A protein surface that mixes exposed hydrocarbon with charged groups poses a double problem: a binder must cover the nonpolar side chains while compensating any charge that it strips of water. The site studied here, on a PqqD family protein from Desulfosporosinus, was of this kind, with a helix bearing glutamates, a lysine and aliphatic residues beside hydrophobic strand residues.

The target sequence was: MTFKIKLKTGFFKTQPYDLILGKGQIILTPLEDNYDRCLVINGEDLQAIWIIIRNVSAELEIMTATNSYIASFTDHTYLEEVSIVLAKEFGRKVILQDEF

The starting binder, an antibody Fv, was: VH: EVKLVESGGGLVQPGGSLKLSCAASGITFDESSMSWVRQTPEKRLEWVAYIGYVFGFKYYPDTVKGRFTISRDNAKNSLYLQMSSLRSEDTAMYYCARAPFDEDYGLFMDVWGAGTTVTVSS VL: DIQMTQSPSSLSASLGGKVTITCKASQDIDNYLAWYQHKPGKGPRLLIQYASTLRPDIPSRFTGSGSGRDYSFSISNLEPEDIAIYYCLQYKNGYTFGGGTQLEIK

Predicted complex (target, then binder):
């Protein structure tokens, strides 16, 4: 299943990506043709996925042993669908950040 | 066979409170997202609340946000709508509905109950 | 918020005839549109999902079409049991129903 997100690619920079979930994998595919790489994260390499609720947006922090990826949604529209798919694919590795 | 039965409707004064219930059978309730939808006397349908099953995320339109609270009890296969600060425009037939997720087709509402009537009148 | 404009608000047609109901969204909803039939004393019945996908137990004389912002729903070979109120629903972002169409058979 594919979701449109913005991936943090620099200190102040985000880029449009497709987030593809399925087959025990997270695939991040750049939407712009500027030599950005497709990233494949296998579930076995995944340590955690944090779902972080912001005022009008939501973020996924995807954590592996070596890297952390921050994907953002511009609103909460996909949050329910994303949470269902993430829980199905990755189970207990999916964590909702507690309310402050 | 999926069956949804609403209850708890009645007559209430403006500013009052009322709690609706929906009993579900024939589904895996703890793996089902649920909604409340109302039909006004003018025959308009208006969605009023949604609750997910993974993290229990709750969503409301602005018209009821802060006044209505959706909740669920998975042990009892039951969905609830706590309504507070009721207004005359909340007068409607209230339906519970199942909102299954389809990877290709999204979160549409497929099975509905027959409804319970709420009348807000002085 | 996505607004839905459903037309007409009521219509009358003969048995065996055909009717068409339209819904227009305030923005592109990417076929996340459903059609419901509602009869007194019962809950709404889902007829069509994803603009054109007919539910398995619904007769093929019910059809849906459209894309983007503009969607249509048709009933052919009208039968007395088709007397009802019909609603579209967008479900791309939240849930917004059209204003409804009362169908009468004359």
């Amino acid at each position: 299943m594919t979701f449109k997100i913005k991936l943090k690619t620099g200190f102040f920079k985000t880029q449009p990506y497709d987030l593809i979930l399925g087959k025990g994998q997270i695939i991040l595919t750049p939407l712009e043709d500027n030599y950005d790489r497709c990233l494949v994260i296998n579930g076995e390499d995944l340590q955690a996925i944090w779902i972080i609720i912001r005022n009008v947006s939501a973020e996924l922090e995807i954590m592996t042993a070596t890297n952390s990826y921050i994907a953002s949604f511009t609103d909460h529209t996909y949050l329910e669908e994303v949470s269902i798919v993430l829980a199905k694919e990755f189970g207990r590795k999916v964590i909702l950040q507690d309310e402050f | 066979e999926v069956k949804l039965v609403e209850s708890g409707g009645g007559l209430v004064q403006p500013g009052g409170s009322l709690k609706l219930s929906c009993a579900a059978s024939g589904i895996t309730f703890d793996e089902s997202s649920m909604s409340w939808v109302r039909q006004t006397p003018e025959k308009r349908l208006e969605w009023v609340a949604y609750i997910g099953y993974v993290f229990g995320f709750k969503y409301y339109p602005d018209t009821v946000k802060g006044r209505f609270t959706i909740s669920r009890d998975n042990a009892k296969n039951s969905l609830y709508l706590q309504m507070s600060s009721l207004r005359s425009e909340d007068t409607a037939m209230y339906y519970c509905a199942r909102a299954p997720f389809d990877e290709d087709y999204g979160l549409f509402m497929d099975v509905w109950g027959a409804g319970t009537t709420v009348t807000v009148s002085s | 918020d996505i607004q839905m404009t459903q037309s007409p608000s009521s219509l009358s047609a003969s048995l065996g005839g055909k009717v068409t109901i339209t819904c227009k969204a305030s923005q592109d909803i990417d076929n996340y549109l459903a059609w419901y039939q509602h009869k007194p004393g019962k809950g709404p019945r889902l007829l069509i999902q994803y603009a054109s996908t007919l539910r398995p137990d619904i007769p093929s004389r019910f059809t849906g079409s459209g894309s983007g912002r503009d969607y249509s729903f048709s009933i052919s070979n009208l039968e007395p049991e088709d007397i009802a109120i019909y609603y579209c629903l967008q479900y791309k972002n939240g849930y917004t129903f059209g204003g409804g169409t009362q169908l009468e058979i004359k």

Binder residues are marked HC (heavy chain) or LC (light chain) and numbered sequentially along each chain; unmarked residues belong to the target. The structures and binding effects, however plausible, were computed and not measured. Each variant was built on the best design so far, called the template.

The HC F55W variant was predicted to lose much of its affinity. In the template, this CDR-H2 phenylalanine lay against I51, S83, V94 and L96, where helix and strands met. Tryptophan gave no reliable bound structure, suggesting that its larger ring did not fit this mostly nonpolar patch.

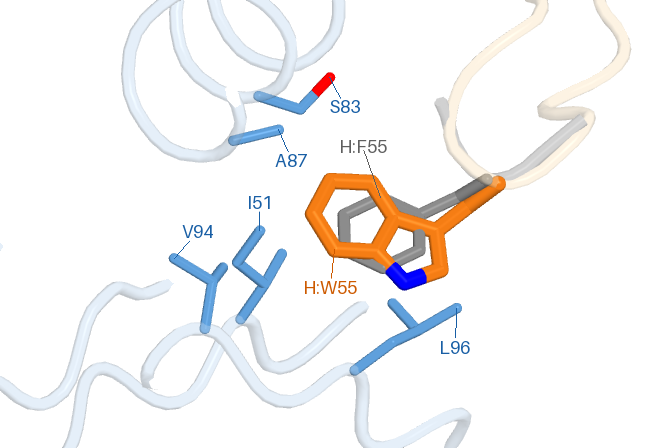
HC F55W is shown with the old side chain in gray, the new in orange, and target residues I51, S83, A87, V94 and L96 in blue. Only one of the repeated predictions is pictured each time, with dashes for its possible hydrogen bonds; the text follows the consensus of the predictions, so the two can differ.

The variant combining HC Y59H and LC K92R was modelled as a weaker binder than the template. The tyrosine had rested against E80, whereas the lysine had no lasting contact. Loss of the tyrosine's packing was a plausible cause, but the complex could not be placed with confidence and the two effects were not separated.

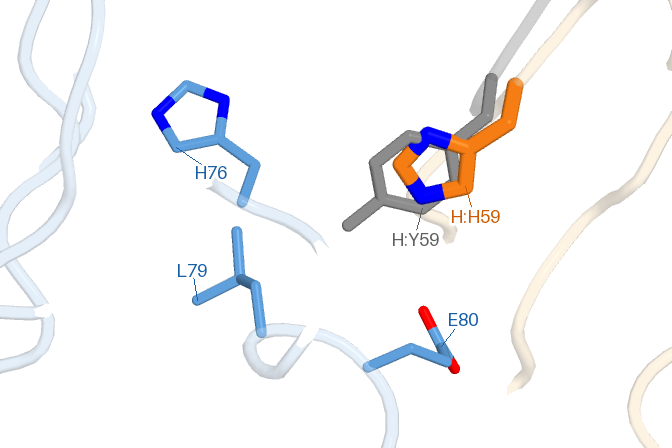
HC Y59H is shown with target residues H76, L79 and E80.

The computed effect of LC D30E on binding was neutral. Neither acid made a persistent contact from this CDR-L1 position, so the extra methylene apparently offered nothing here, and the template was retained.

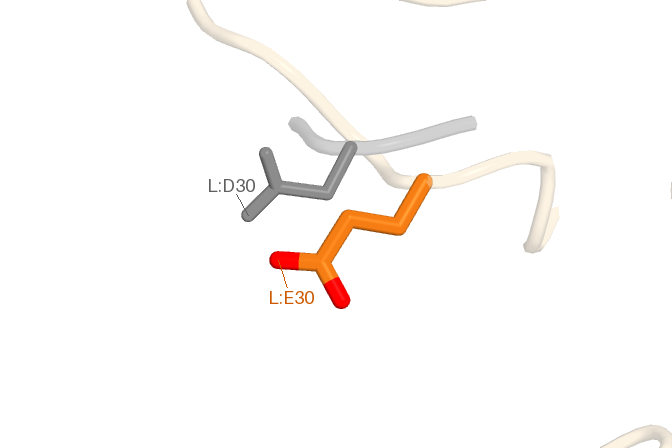
LC D30E is shown, with no target residue near enough to draw.

In the models, LC K92N appeared to be neutral. Neither lysine nor asparagine engaged the target steadily, consistent with the charge mattering little, and the replacement was not kept.

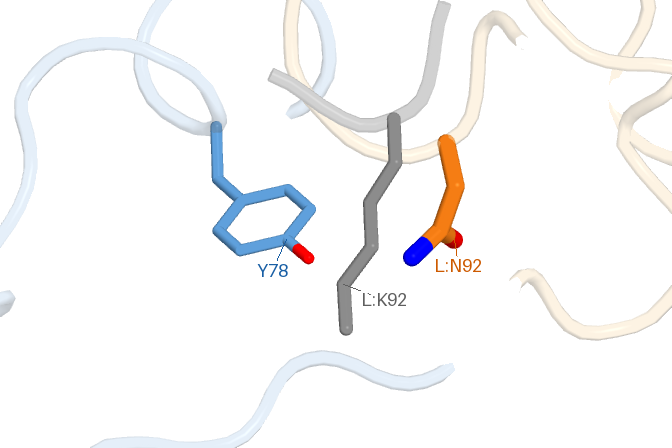
LC K92N is shown with target residue Y78.

The variant carrying HC Y50T and LC D30E gained predicted affinity and became the template. The tyrosine had touched and hydrogen-bonded to E80, whereas threonine made no steady contact, nor did either acid at LC position 30. Elsewhere, HC Y59 gained a hydrogen bond to E80 and HC E103 a salt bridge to K88. Removing the bulky ring may have let the interface settle differently. The earlier neutrality of LC D30E pointed toward HC Y50T, although that replacement was never tested alone.

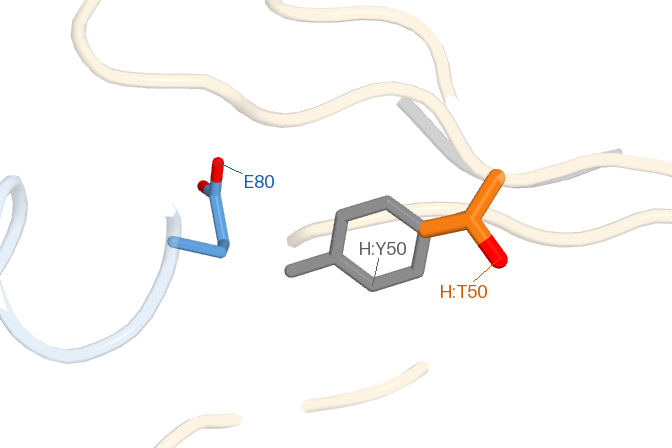
HC Y50T is shown with target residue E80.

Set against the new template, HC G52L was a far weaker binder in the calculations. The glycine had only grazed E80, and leucine yielded no dependable complex. There was probably no room for a branched side chain so near the helix, or the loop needed glycine's backbone freedom.

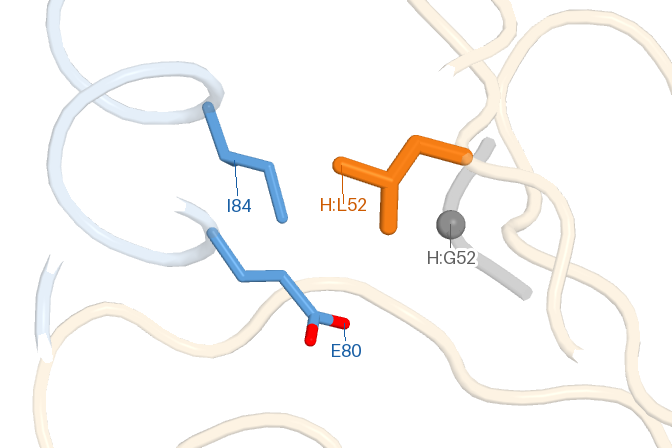
HC G52L is shown with target residues E80 and I84.

The predicted effect of HC F55L was strongly negative. Phenylalanine had still covered I51, S83, V94 and L96, but with leucine no binding mode was well defined. Since both a larger and a smaller hydrophobe fared badly, the patch seemed to select for the size and flat shape of a phenyl ring.

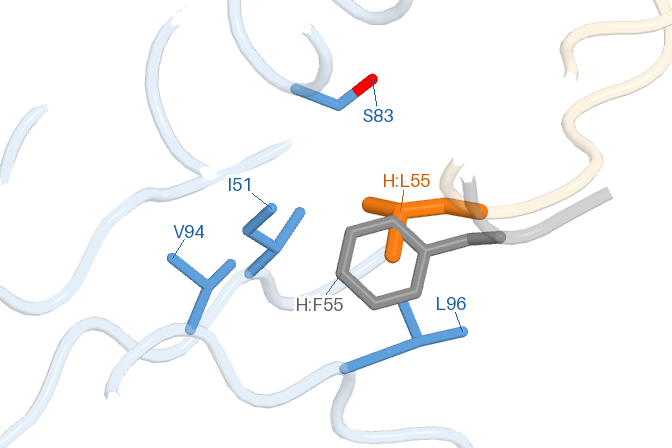
HC F55L is shown with target residues I51, S83, V94 and L96.

According to the models, LC K92I appeared to boost binding, and it was carried forward. In the current template the lysine hydrogen-bonded to Y78; isoleucine packed against that residue instead. LC E30 also gained contact with K4 and a hydrogen bond to Y78, while HC S33 lost its hydrogen bond to E80. Tyrosine offers both a nonpolar ring and a hydroxyl, and the new arrangement may have given each a suitable partner.

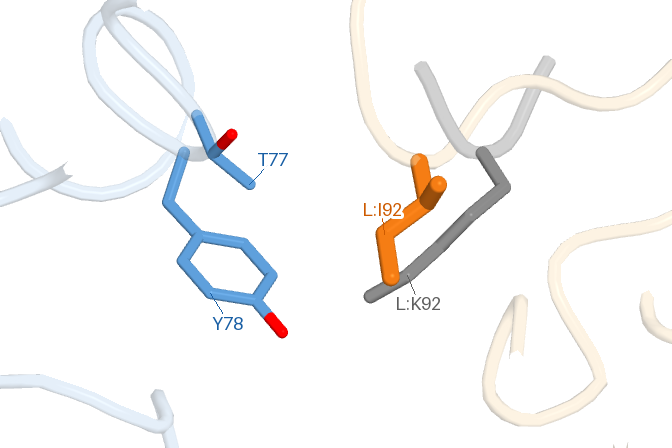
LC K92I is shown with target residues T77 and Y78.

The HC E103L variant lost affinity in the predictions. This CDR-H3 glutamate had formed a salt bridge with K88, though it also lay near the like charge of E89. Leucine leaned on M1 instead, and the contact between LC I92 and Y78 disappeared. The ion pair was apparently worth more than the new packing and any relief from repulsion.

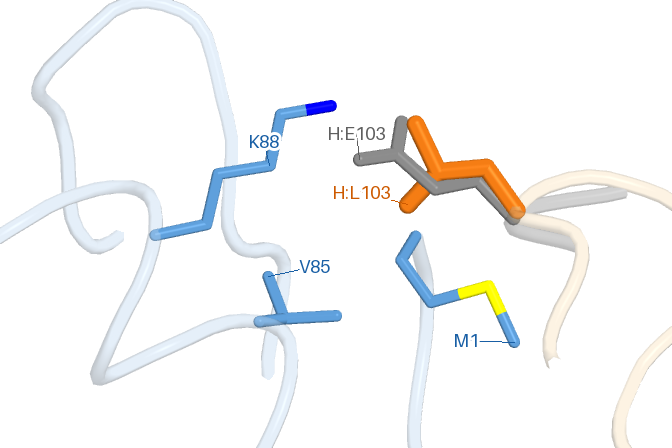
HC E103L is shown with target residues M1, V85 and K88.

Compared with the template, HC V54P was expected to bind far more weakly. Valine had rested on I84, and the proline variant could not be positioned reliably. Proline restricts the backbone and lacks an amide hydrogen, so it may have distorted the loop presenting HC F55.

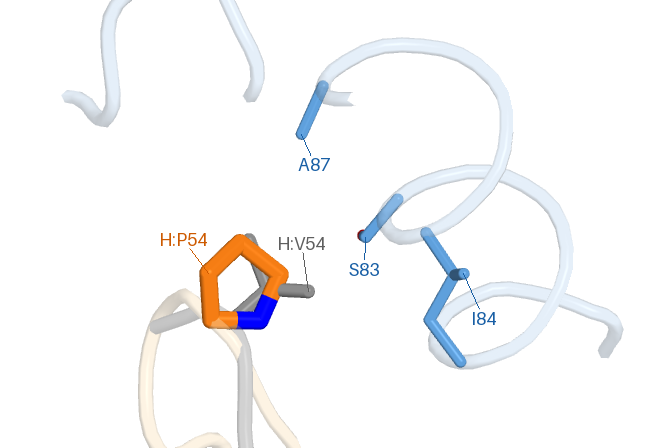
HC V54P is shown with target residues S83, I84 and A87.

The modelled effect of HC F101V was sharply negative. The CDR-H3 ring had spanned M1, E81, I84 and V85, whereas valine produced no convincing complex. A short, branched side chain presumably could not cover so broad a surface.

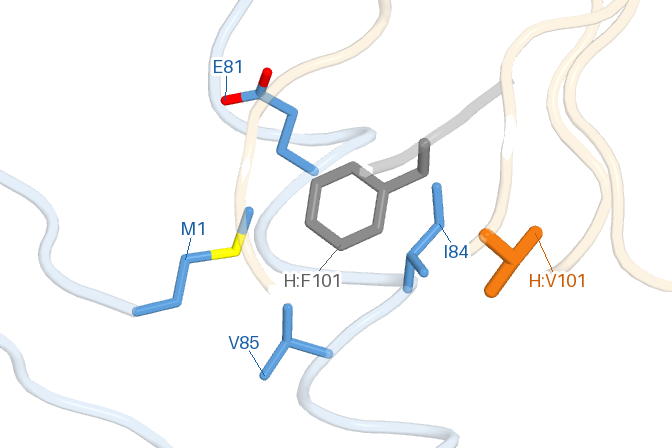
HC F101V is shown with target residues M1, E81, I84 and V85.

In the calculations, HC Y59R together with HC F101M appeared to compromise binding. The tyrosine had packed against L79 and E80 and hydrogen-bonded to both the backbone and side chain of E80; arginine merely brushed H76. Methionine preserved the phenylalanine's contacts with M1, E81 and I84 but not V85, and LC E30 lost contact with K4. Either replacement, or both, could have been responsible.

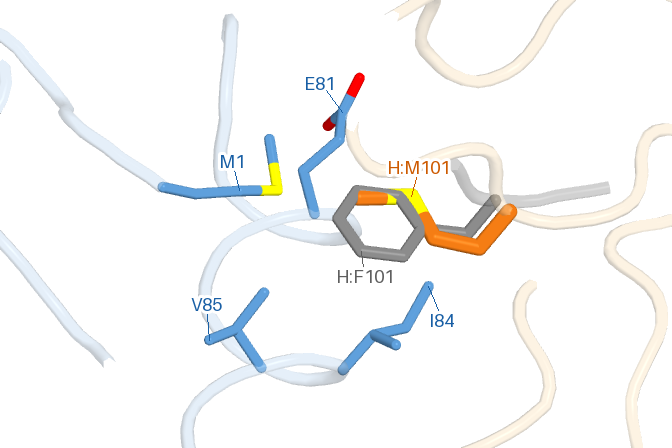
HC F101M is shown with target residues M1, E81, I84 and V85.

The HC V54K variant suffered a large loss of predicted affinity. Lysine kept the contact with I84 and added a backbone hydrogen bond to E80, but the binder shifted on the target. New hydrogen bonds joined HC S33 to E81 and the HC F55 backbone to E80, and HC W47 met T77. However, HC F55 left I51 and V94, and HC Y59 lost its hydrogen bond to E80. As with proline, the likely cost was a disturbed CDR-H2, which the added polar contacts did not repay.

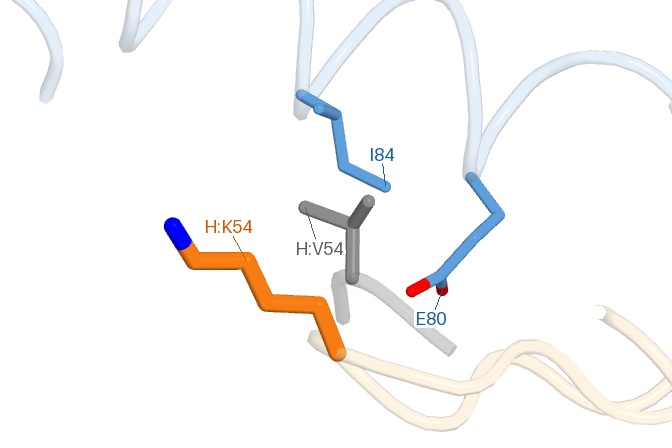
HC V54K is shown with target residues E80 and I84, the old binder being laid onto the new pose.

Relative to the template, HC L107A was computed to be a much weaker binder. Leucine had lain across E80 and E81, and alanine left the binding mode uncertain. Glutamates have methylene groups beneath their charged tips, and a methyl side chain was probably too short to reach them.

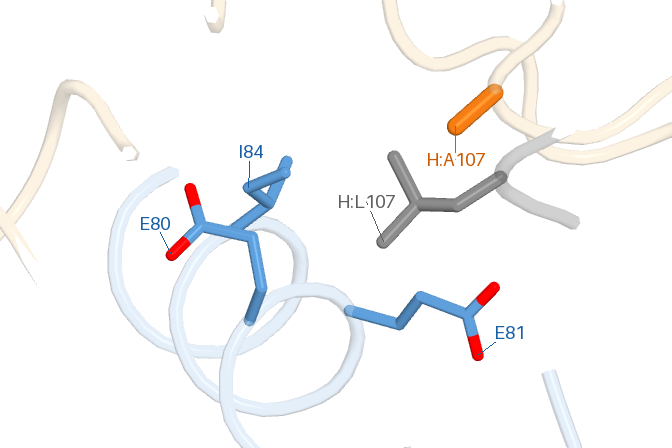
HC L107A is shown with target residues E80, E81 and I84.

The predicted effect of LC Y91R was positive, and the replacement was adopted. Tyrosine had made only glancing contact with E81, whereas arginine formed a salt bridge with it. LC Y32 also came to lie against Y78, while LC N93 lost contact with T77. The long cationic side chain probably helped by supplying a counter-charge to an acid flanked by HC F101 and HC L107.

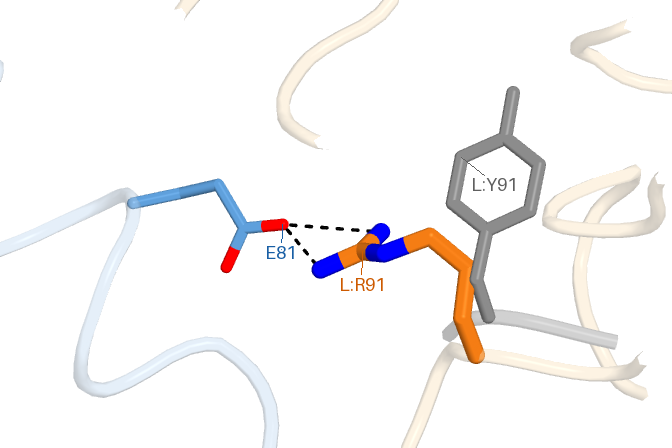
LC Y91R is shown with target residue E81.

The best design overall thus combined HC Y50T with LC D30E, LC Y91R and LC K92I. Its interface was modelled with confidence, and it was predicted to bind far better than the starting antibody.

Its sequence was: VH: EVKLVESGGGLVQPGGSLKLSCAASGITFDESSMSWVRQTPEKRLEWVATIGYVFGFKYYPDTVKGRFTISRDNAKNSLYLQMSSLRSEDTAMYYCARAPFDEDYGLFMDVWGAGTTVTVSS VL: DIQMTQSPSSLSASLGGKVTITCKASQDIENYLAWYQHKPGKGPRLLIQYASTLRPDIPSRFTGSGSGRDYSFSISNLEPEDIAIYYCLQRINGYTFGGGTQLEIK

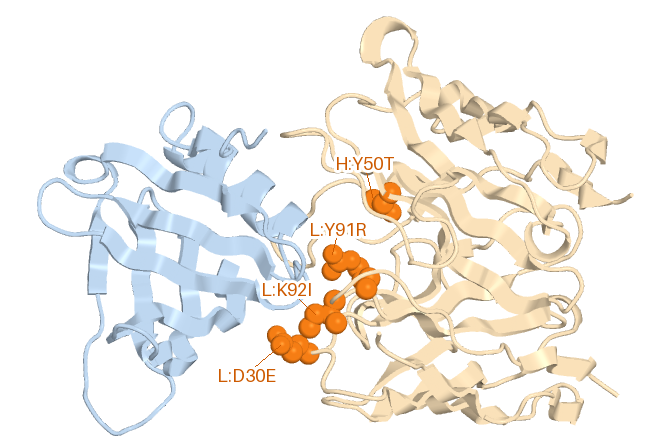
The final complex is shown with the target in pale blue, the binder in pale orange, and side chains differing from the start as orange spheres.

Taken together, the predictions favored a closely fitted hydrophobic core supplied by the heavy chain: phenylalanine at HC 55 against I51, V94 and L96, valine at HC 54 on I84, phenylalanine at HC 101 across M1 and the helix, and leucine at HC 107 over the glutamates. Around this core they favored partners for the target's charges, with HC Y59 hydrogen-bonding to E80, LC R91 pairing with E81 and HC E103 with K88. Y78 was best served by nonpolar LC I92 alongside polar LC E30, and small residues were preferred at HC 52 and probably HC 50. The models disfavored resizing the core side chains, placing proline or lysine at HC 54, and trading the K88 salt bridge for hydrophobic contact.